# A nanobody against an archaeal iron-molybdenum cofactor biosynthesis domain

The target was an archaeal dinitrogenase iron-molybdenum cofactor biosynthesis domain-containing protein.

Target sequence: MTNKVGIPVNGSNVSGPGEGTEIHIFEVENTKYKLVESYENPAIKATSTRGIHMLKSVLSKNVNAIIVSEIGAPGVNFLKNKIKIYYANNMNENEAMEFYINSKLEEITVATHESPHHDGNTHKL

Starting nanobody: QVQLQESGGGLVQAGGSLRLSCAASGSTISTKNAGWYRQAPGKQREFVAISTVKATLSAGSVKGRFTISRDNAKNTVYLQMNSLEPEDTAVYYCNVRSGDQEYWGQGTQVTVSA

The site comprised a helical stretch of the target, bearing Glu95, Glu98, Phe99 and Asn102, and the loop residues Asn13, Asn89 to Asn92, Lys104 and Glu106. Numbering runs sequentially along each chain and follows no antibody scheme.

All structures and shifts in binding were computed, and none was confirmed by measurement. Each mutant was made from, and compared with, the reference: the best design up to that point.

## Thr56Val

Modeling suggested that, upon Thr56Val, the binder retained its affinity. This CDR2 threonine had formed a backbone hydrogen bond with target Lys104, which valine only grazed. The bond apparently mattered little, and the change was not kept.

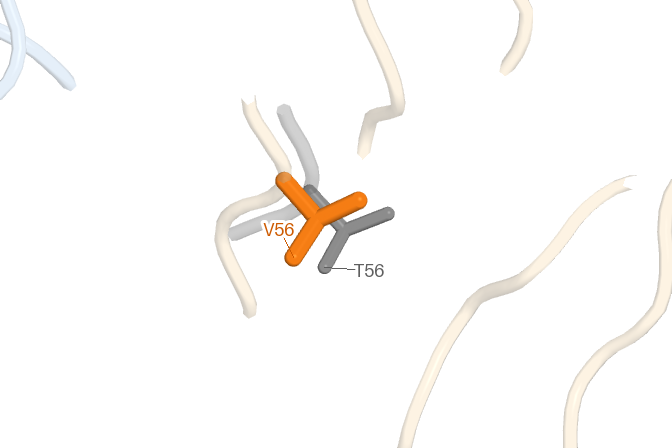
Thr56Val, with the old side chain gray and the new one orange; target residues, blue in these close-ups, are too distant to be drawn here. In every panel, a dashed line is a polar contact in that particular model; only those that persist from model to model count as bonds in the text.

## Asp100Asn

Introducing Asp100Asn in CDR3 left predicted binding steady. A backbone hydrogen bond to target Asn13 faded to a light touch. Neither that bond nor the negative charge seemed essential, and the reference stood.

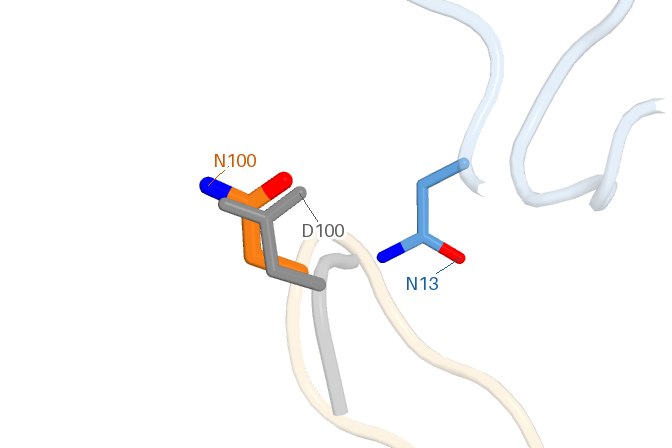
Asp100Asn beside target Asn13.

## Arg97Tyr and Glu102Ile

The binder with Arg97Tyr and Glu102Ile, both in CDR3, was expected to bind less avidly than the reference. Arg97 had formed a salt bridge with target Glu95, hydrogen-bonded to Asn13 and lain against Asn90, Met91 and Asn92. Binder Glu102 had sat near the like charge of Glu95. The mutant could not be placed reliably and was discarded. Losing the salt bridge may have outweighed any relief of repulsion, though the changes were not separated.

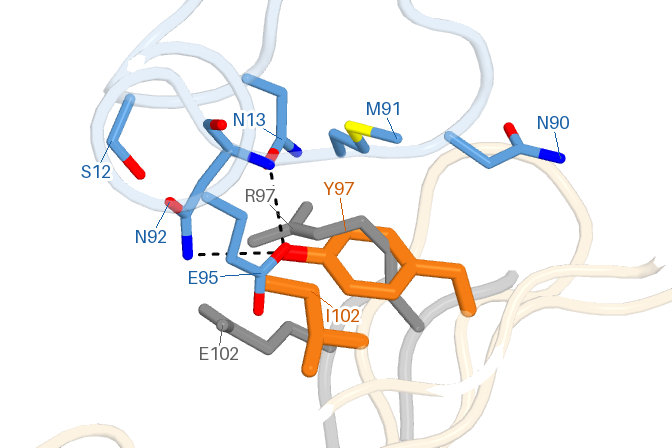
Arg97Tyr and Glu102Ile, with target Asn13, Asn90, Met91, Asn92 and Glu95.

## Ile50Asp and Thr52Gly

The Ile50Asp and Thr52Gly mutant seemed, by prediction, to bind far less strongly. Both CDR2 residues had rested on target Phe99, and Ile50 also on Glu95. No dependable model of the complex emerged. The pair probably stripped cover from the aromatic ring while bringing a negative charge near a glutamate, and it was dropped.

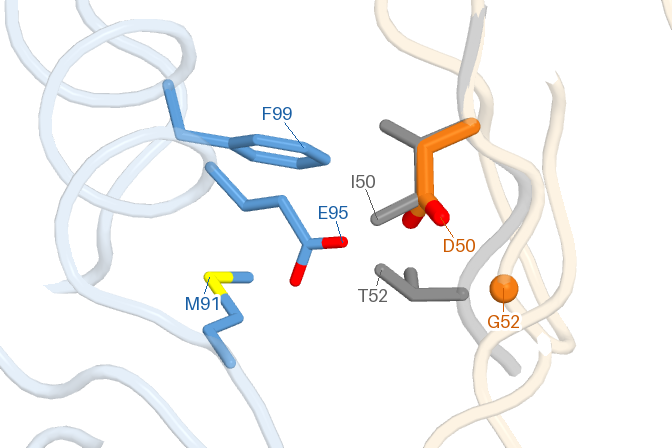
Ile50Asp and Thr52Gly laid onto the earlier design's pose, with target Met91, Glu95 and Phe99.

## Leu57Val

Predicted binding rose with Leu57Val in CDR2. Valine kept all of leucine's target partners, Glu98, Phe99, Asn102 and Lys104, while the binder's framework Phe47 gained contact with target Glu95. The shorter side chain may have let the binder settle more snugly against the helix. This mutant became the reference.

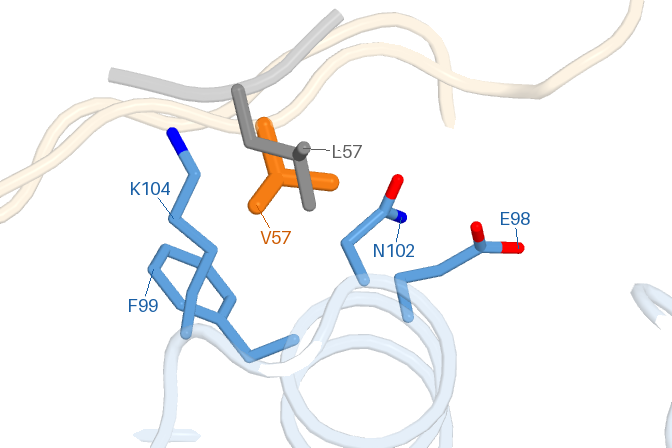
Leu57Val among target Glu98, Phe99, Asn102 and Lys104.

## Arg97Asn and Ser98Ile

Modeling suggested that Arg97Asn with Ser98Ile cost the binder affinity. In CDR3, Ser98 had only brushed target Asn90, whereas Arg97 had reached Asn13, Asn90, Met91 and Glu95. The mutant's placement was uncertain, and it was set aside. A short, neutral asparagine cannot reproduce the salt bridge to Glu95, although the isoleucine may have shared the blame.

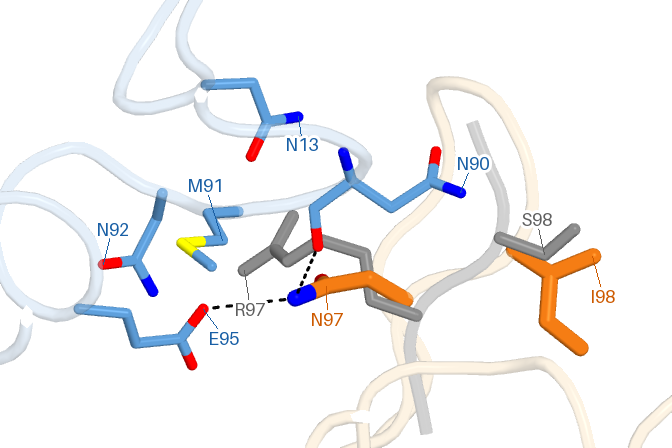
Arg97Asn and Ser98Ile, with target Asn13, Asn90, Met91, Asn92 and Glu95.

## Ser98Asn

With Ser98Asn alone, computed binding held steady. Both small polar residues merely skimmed target Asn90, suggesting a peripheral position. Serine stayed.

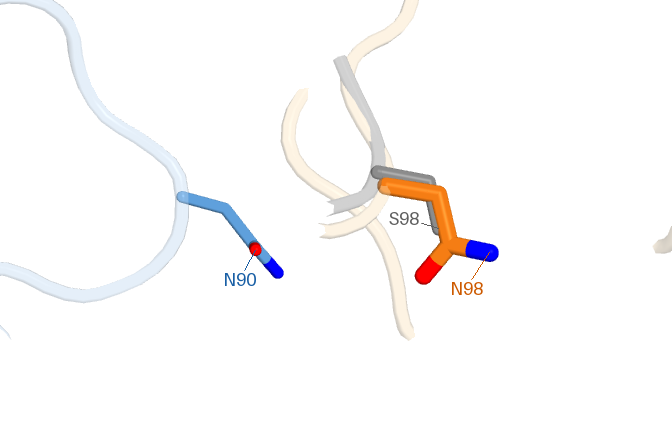
Ser98Asn beside target Asn90.

## Asn33Tyr

The binder carrying Asn33Tyr in CDR1 was expected to bind less avidly. Asparagine had hydrogen-bonded to the backbone of both target Asn89 and Asn90. Tyrosine leaned on Asn89, Asn90 and Met91 but kept only the bond to Asn89, and binder Arg97 lost its contacts with target Asn13 and Asn90. A compact amide apparently suited this loop better than a bulky ring, so Asn33 remained.

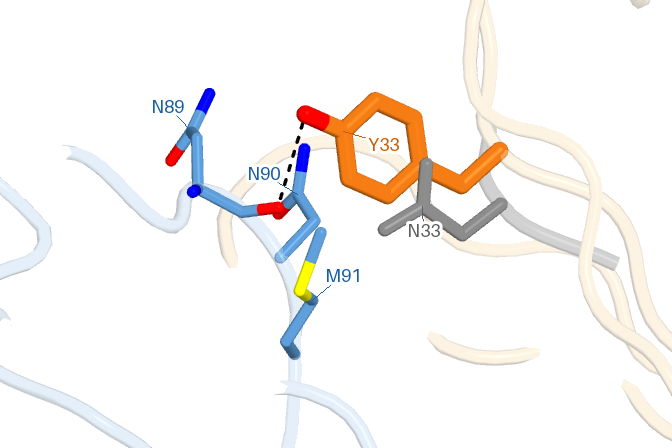
Asn33Tyr against target Asn89, Asn90 and Met91.

## Val57Tyr and Ala59Lys

The mutant combining Val57Tyr and Ala59Lys in CDR2 appeared in the models to bind far less strongly. Val57 had nestled among target Glu98, Phe99, Asn102 and Lys104, while Ala59 had scarcely met Glu98. No reliable arrangement was found, and the pair was rejected. Crowding by tyrosine was a plausible cause, but the lysine's part was unknown.

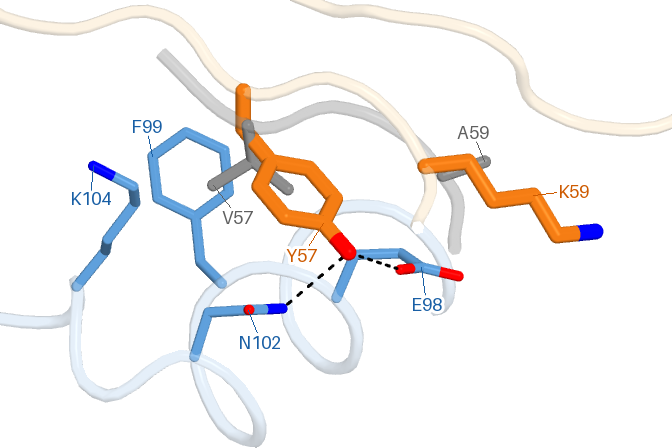
Val57Tyr and Ala59Lys, with target Glu98, Phe99, Asn102 and Lys104.

## Val57Trp

Predicted binding dropped sharply with Val57Trp, which was not retained. Valine's fit among target Glu98, Phe99, Asn102 and Lys104 gave way to an uncertain complex. This single change, together with the leucine and tyrosine results, pointed to limited room at binder position 57.

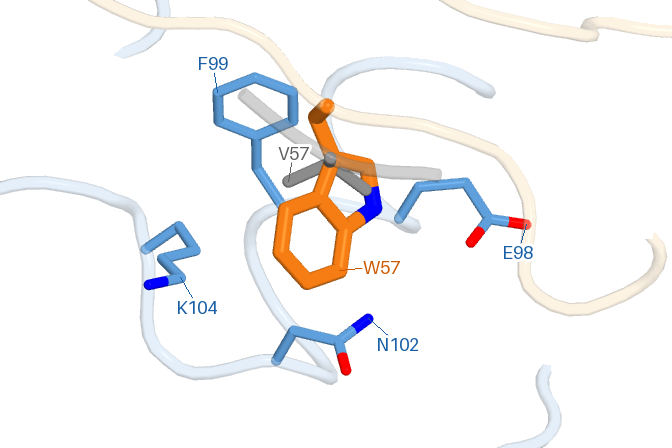
Val57Trp with target Glu98, Phe99, Asn102 and Lys104.

## Ile50Phe and Arg97Lys

Modeling suggested that, upon Ile50Phe and Arg97Lys, the binder gained a great deal of affinity. Phenylalanine kept isoleucine's contacts with target Glu95 and Phe99 and extended to Met91, plausibly covering more nonpolar surface. Lysine preserved the salt bridge to Glu95 and the contacts with Asn90 and Met91, but gave up the hydrogen bond to Asn13. Binder Asn33 also stopped resting against target Asn90. This comparison could not divide the credit, and both changes entered the reference.

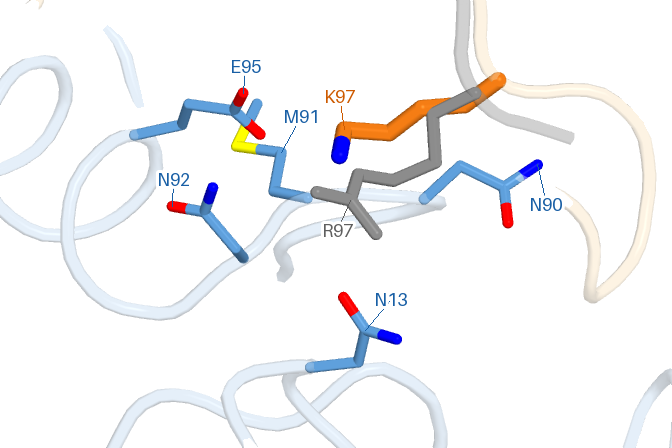
Arg97Lys with target Asn13, Asn90, Met91, Asn92 and Glu95.

## Ser98Asn with Phe50 and Lys97 in place

Introducing Ser98Asn into this reference left predicted binding unchanged. Serine had no consistent target contact, and asparagine only grazed target Asn90. The change was again left out.

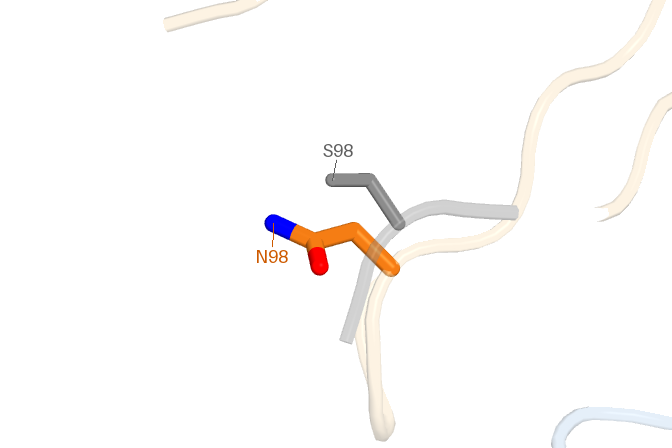
Ser98Asn, with no target residue near enough to be drawn.

## Thr56Ser

The binder with Thr56Ser was expected to bind about as avidly as the reference. Both residues made only glancing contact with target Phe99 and Lys104, so threonine's methyl group seemed dispensable. The reference was unchanged.

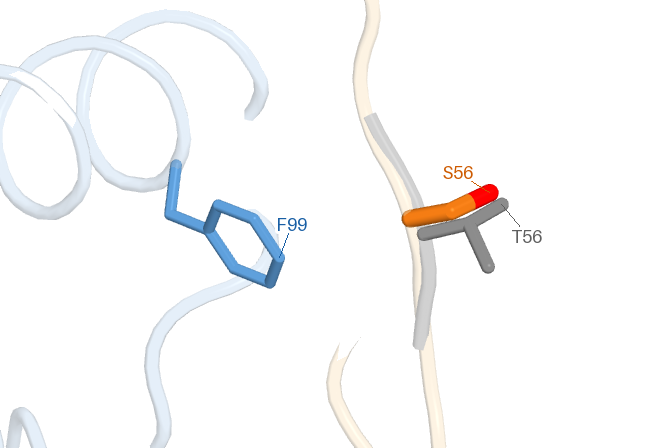
Thr56Ser near target Phe99.

## Asn95Leu

The Asn95Leu mutant, altered at the base of CDR3, seemed in the calculations to bind more strongly. Old and new side chains alike hardly touched target Glu95, so direct contact did not explain the gain. Binder Gly99 regained a backbone hydrogen bond to target Asn90, while binder Lys97 lost contact with target Met91, hinting that the loop had shifted. Leu95 was carried forward.

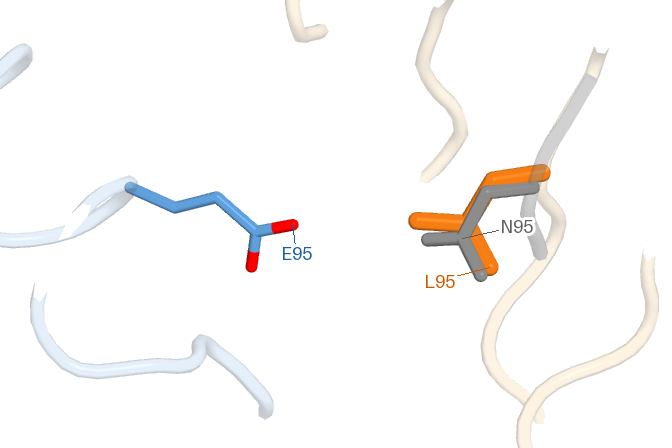
Binder Asn95Leu near target Glu95.

## Lys97His

Computed binding stayed level with Lys97His. Histidine replaced the salt bridge to target Glu95 with a hydrogen bond and lay against Asn90, Met91 and Glu95. Binder Glu102 gained a hydrogen bond to target Asn92 but came near the like charge of Glu95, and binder Gly99 lost its bond to target Asn90. These exchanges apparently balanced, suggesting that a salt bridge was not the only way to engage Glu95. Lysine stayed.

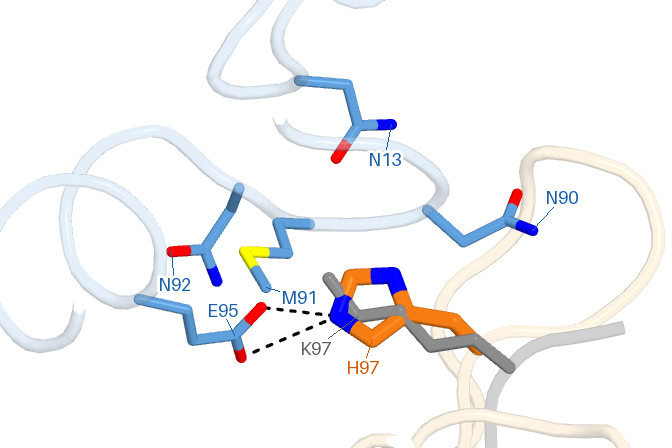
Lys97His with target Asn13, Asn90, Met91, Asn92 and Glu95.

## Lys54Arg

Modeling suggested that the binder held its affinity upon Lys54Arg in CDR2. Either cation formed a salt bridge with target Glu106, and the reference kept its lysine.

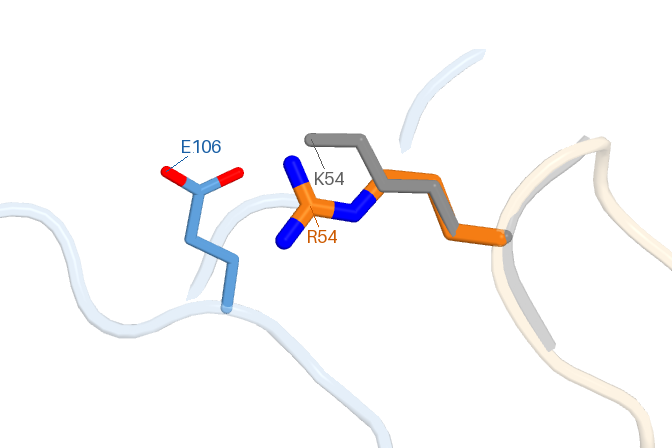
Lys54Arg beside target Glu106.

## Phe50Ile and Val57Leu

Introducing Phe50Ile and Val57Leu, which restored the starting residues, gave far looser predicted binding. Position 50 lost target Met91, and position 57 lost target Lys104. The contacts of binder Phe47 with target Glu95, and of binder Ala55 with target Lys104, also vanished, as did the Gly99 hydrogen bond to target Asn90. Such scattered losses suggested poorer seating overall, and the pair was rejected.

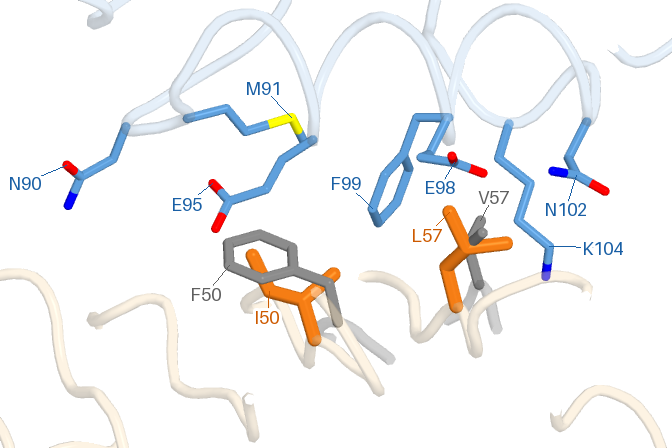
Phe50Ile and Val57Leu, with target Met91, Glu95, Glu98, Phe99, Asn102 and Lys104.

## Phe50Ile

The binder with Phe50Ile alone was expected to bind less avidly. Isoleucine still met target Glu95 and Phe99 but fell short of Met91. This isolated a contribution from the phenylalanine, which was kept. The milder loss than in the double reversion also supported a separate benefit from Val57.

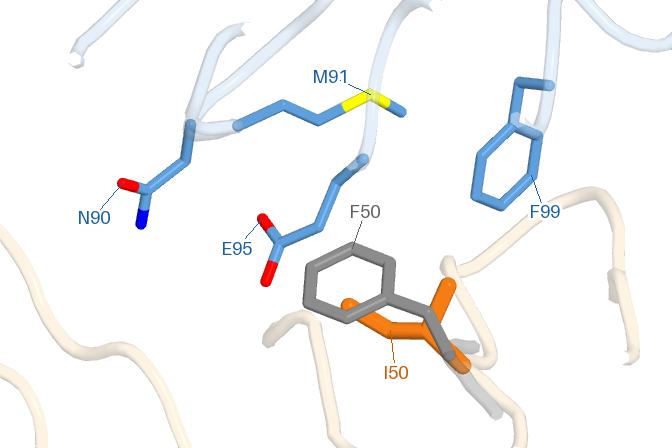
Phe50Ile with target Asn90, Met91, Glu95 and Phe99.

## Lys97Gly

The Lys97Gly mutant seemed, as modeled, to bind far less strongly and was discarded. Lysine's salt bridge with target Glu95 and its contact with Asn90 disappeared, and glycine made no lasting contact. Since histidine had been tolerated, the likely requirement was a side chain able to reach Glu95 and donate a hydrogen bond, though glycine may also have loosened the loop.

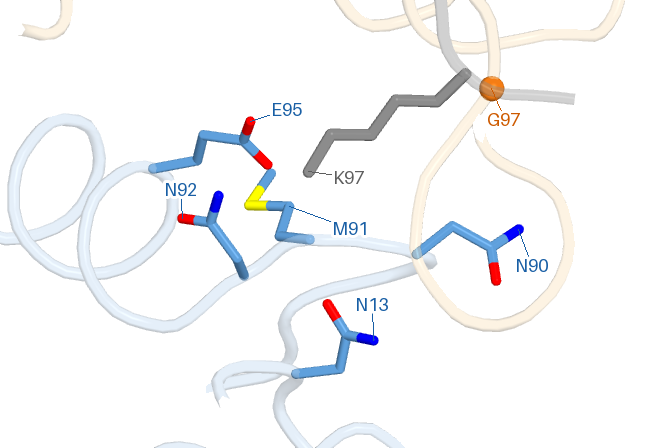
Lys97Gly with target Asn13, Asn90, Met91, Asn92 and Glu95.

## The resulting design

The best design carried Ile50Phe, Leu57Val, Asn95Leu and Arg97Lys. It was predicted to bind far better than the starting nanobody, with a confidently modeled interface.

Final nanobody: QVQLQESGGGLVQAGGSLRLSCAASGSTISTKNAGWYRQAPGKQREFVAFSTVKATVSAGSVKGRFTISRDNAKNTVYLQMNSLEPEDTAVYYCLVKSGDQEYWGQGTQVTVSA

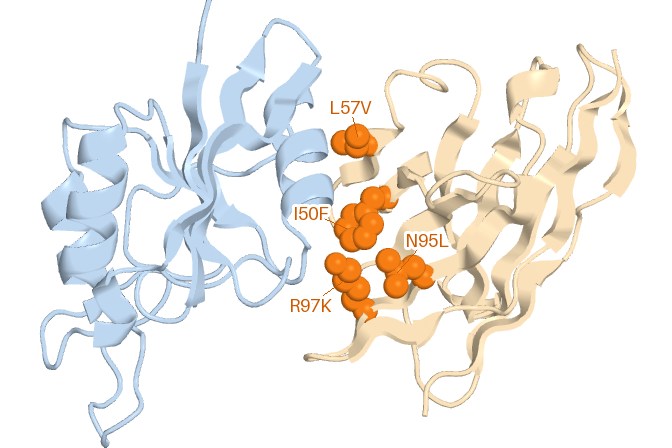
The whole final complex, with the target pale blue, the binder pale orange and the side chains that differ from the start as orange spheres.

## What this target wants from a binder

The predictions favored three features above all: an aromatic ring at binder position 50 spanning target Met91, Glu95 and Phe99; a compact, nonpolar valine at 57 among target Glu98, Phe99, Asn102 and Lys104; and a donor such as lysine or histidine at 97 engaging target Glu95. They also preferred asparagine to tyrosine at binder position 33, facing the backbone of target Asn89 and Asn90, and leucine to asparagine at 95, probably for indirect reasons.

Binder position 54 accepted either lysine or arginine opposite target Glu106, while 56, 98 and 100 tolerated the conservative changes tried. The final model also had the binder's framework Tyr37 and Lys63 hydrogen-bonded to target Glu95 and Asn102, respectively, and Phe47 against target Glu95 and Glu98, though these binder positions were never varied.

The predictions disfavored large rings at binder positions 33 and 57, removal of the side chain at 97, and aspartate at 50 combined with glycine at 52.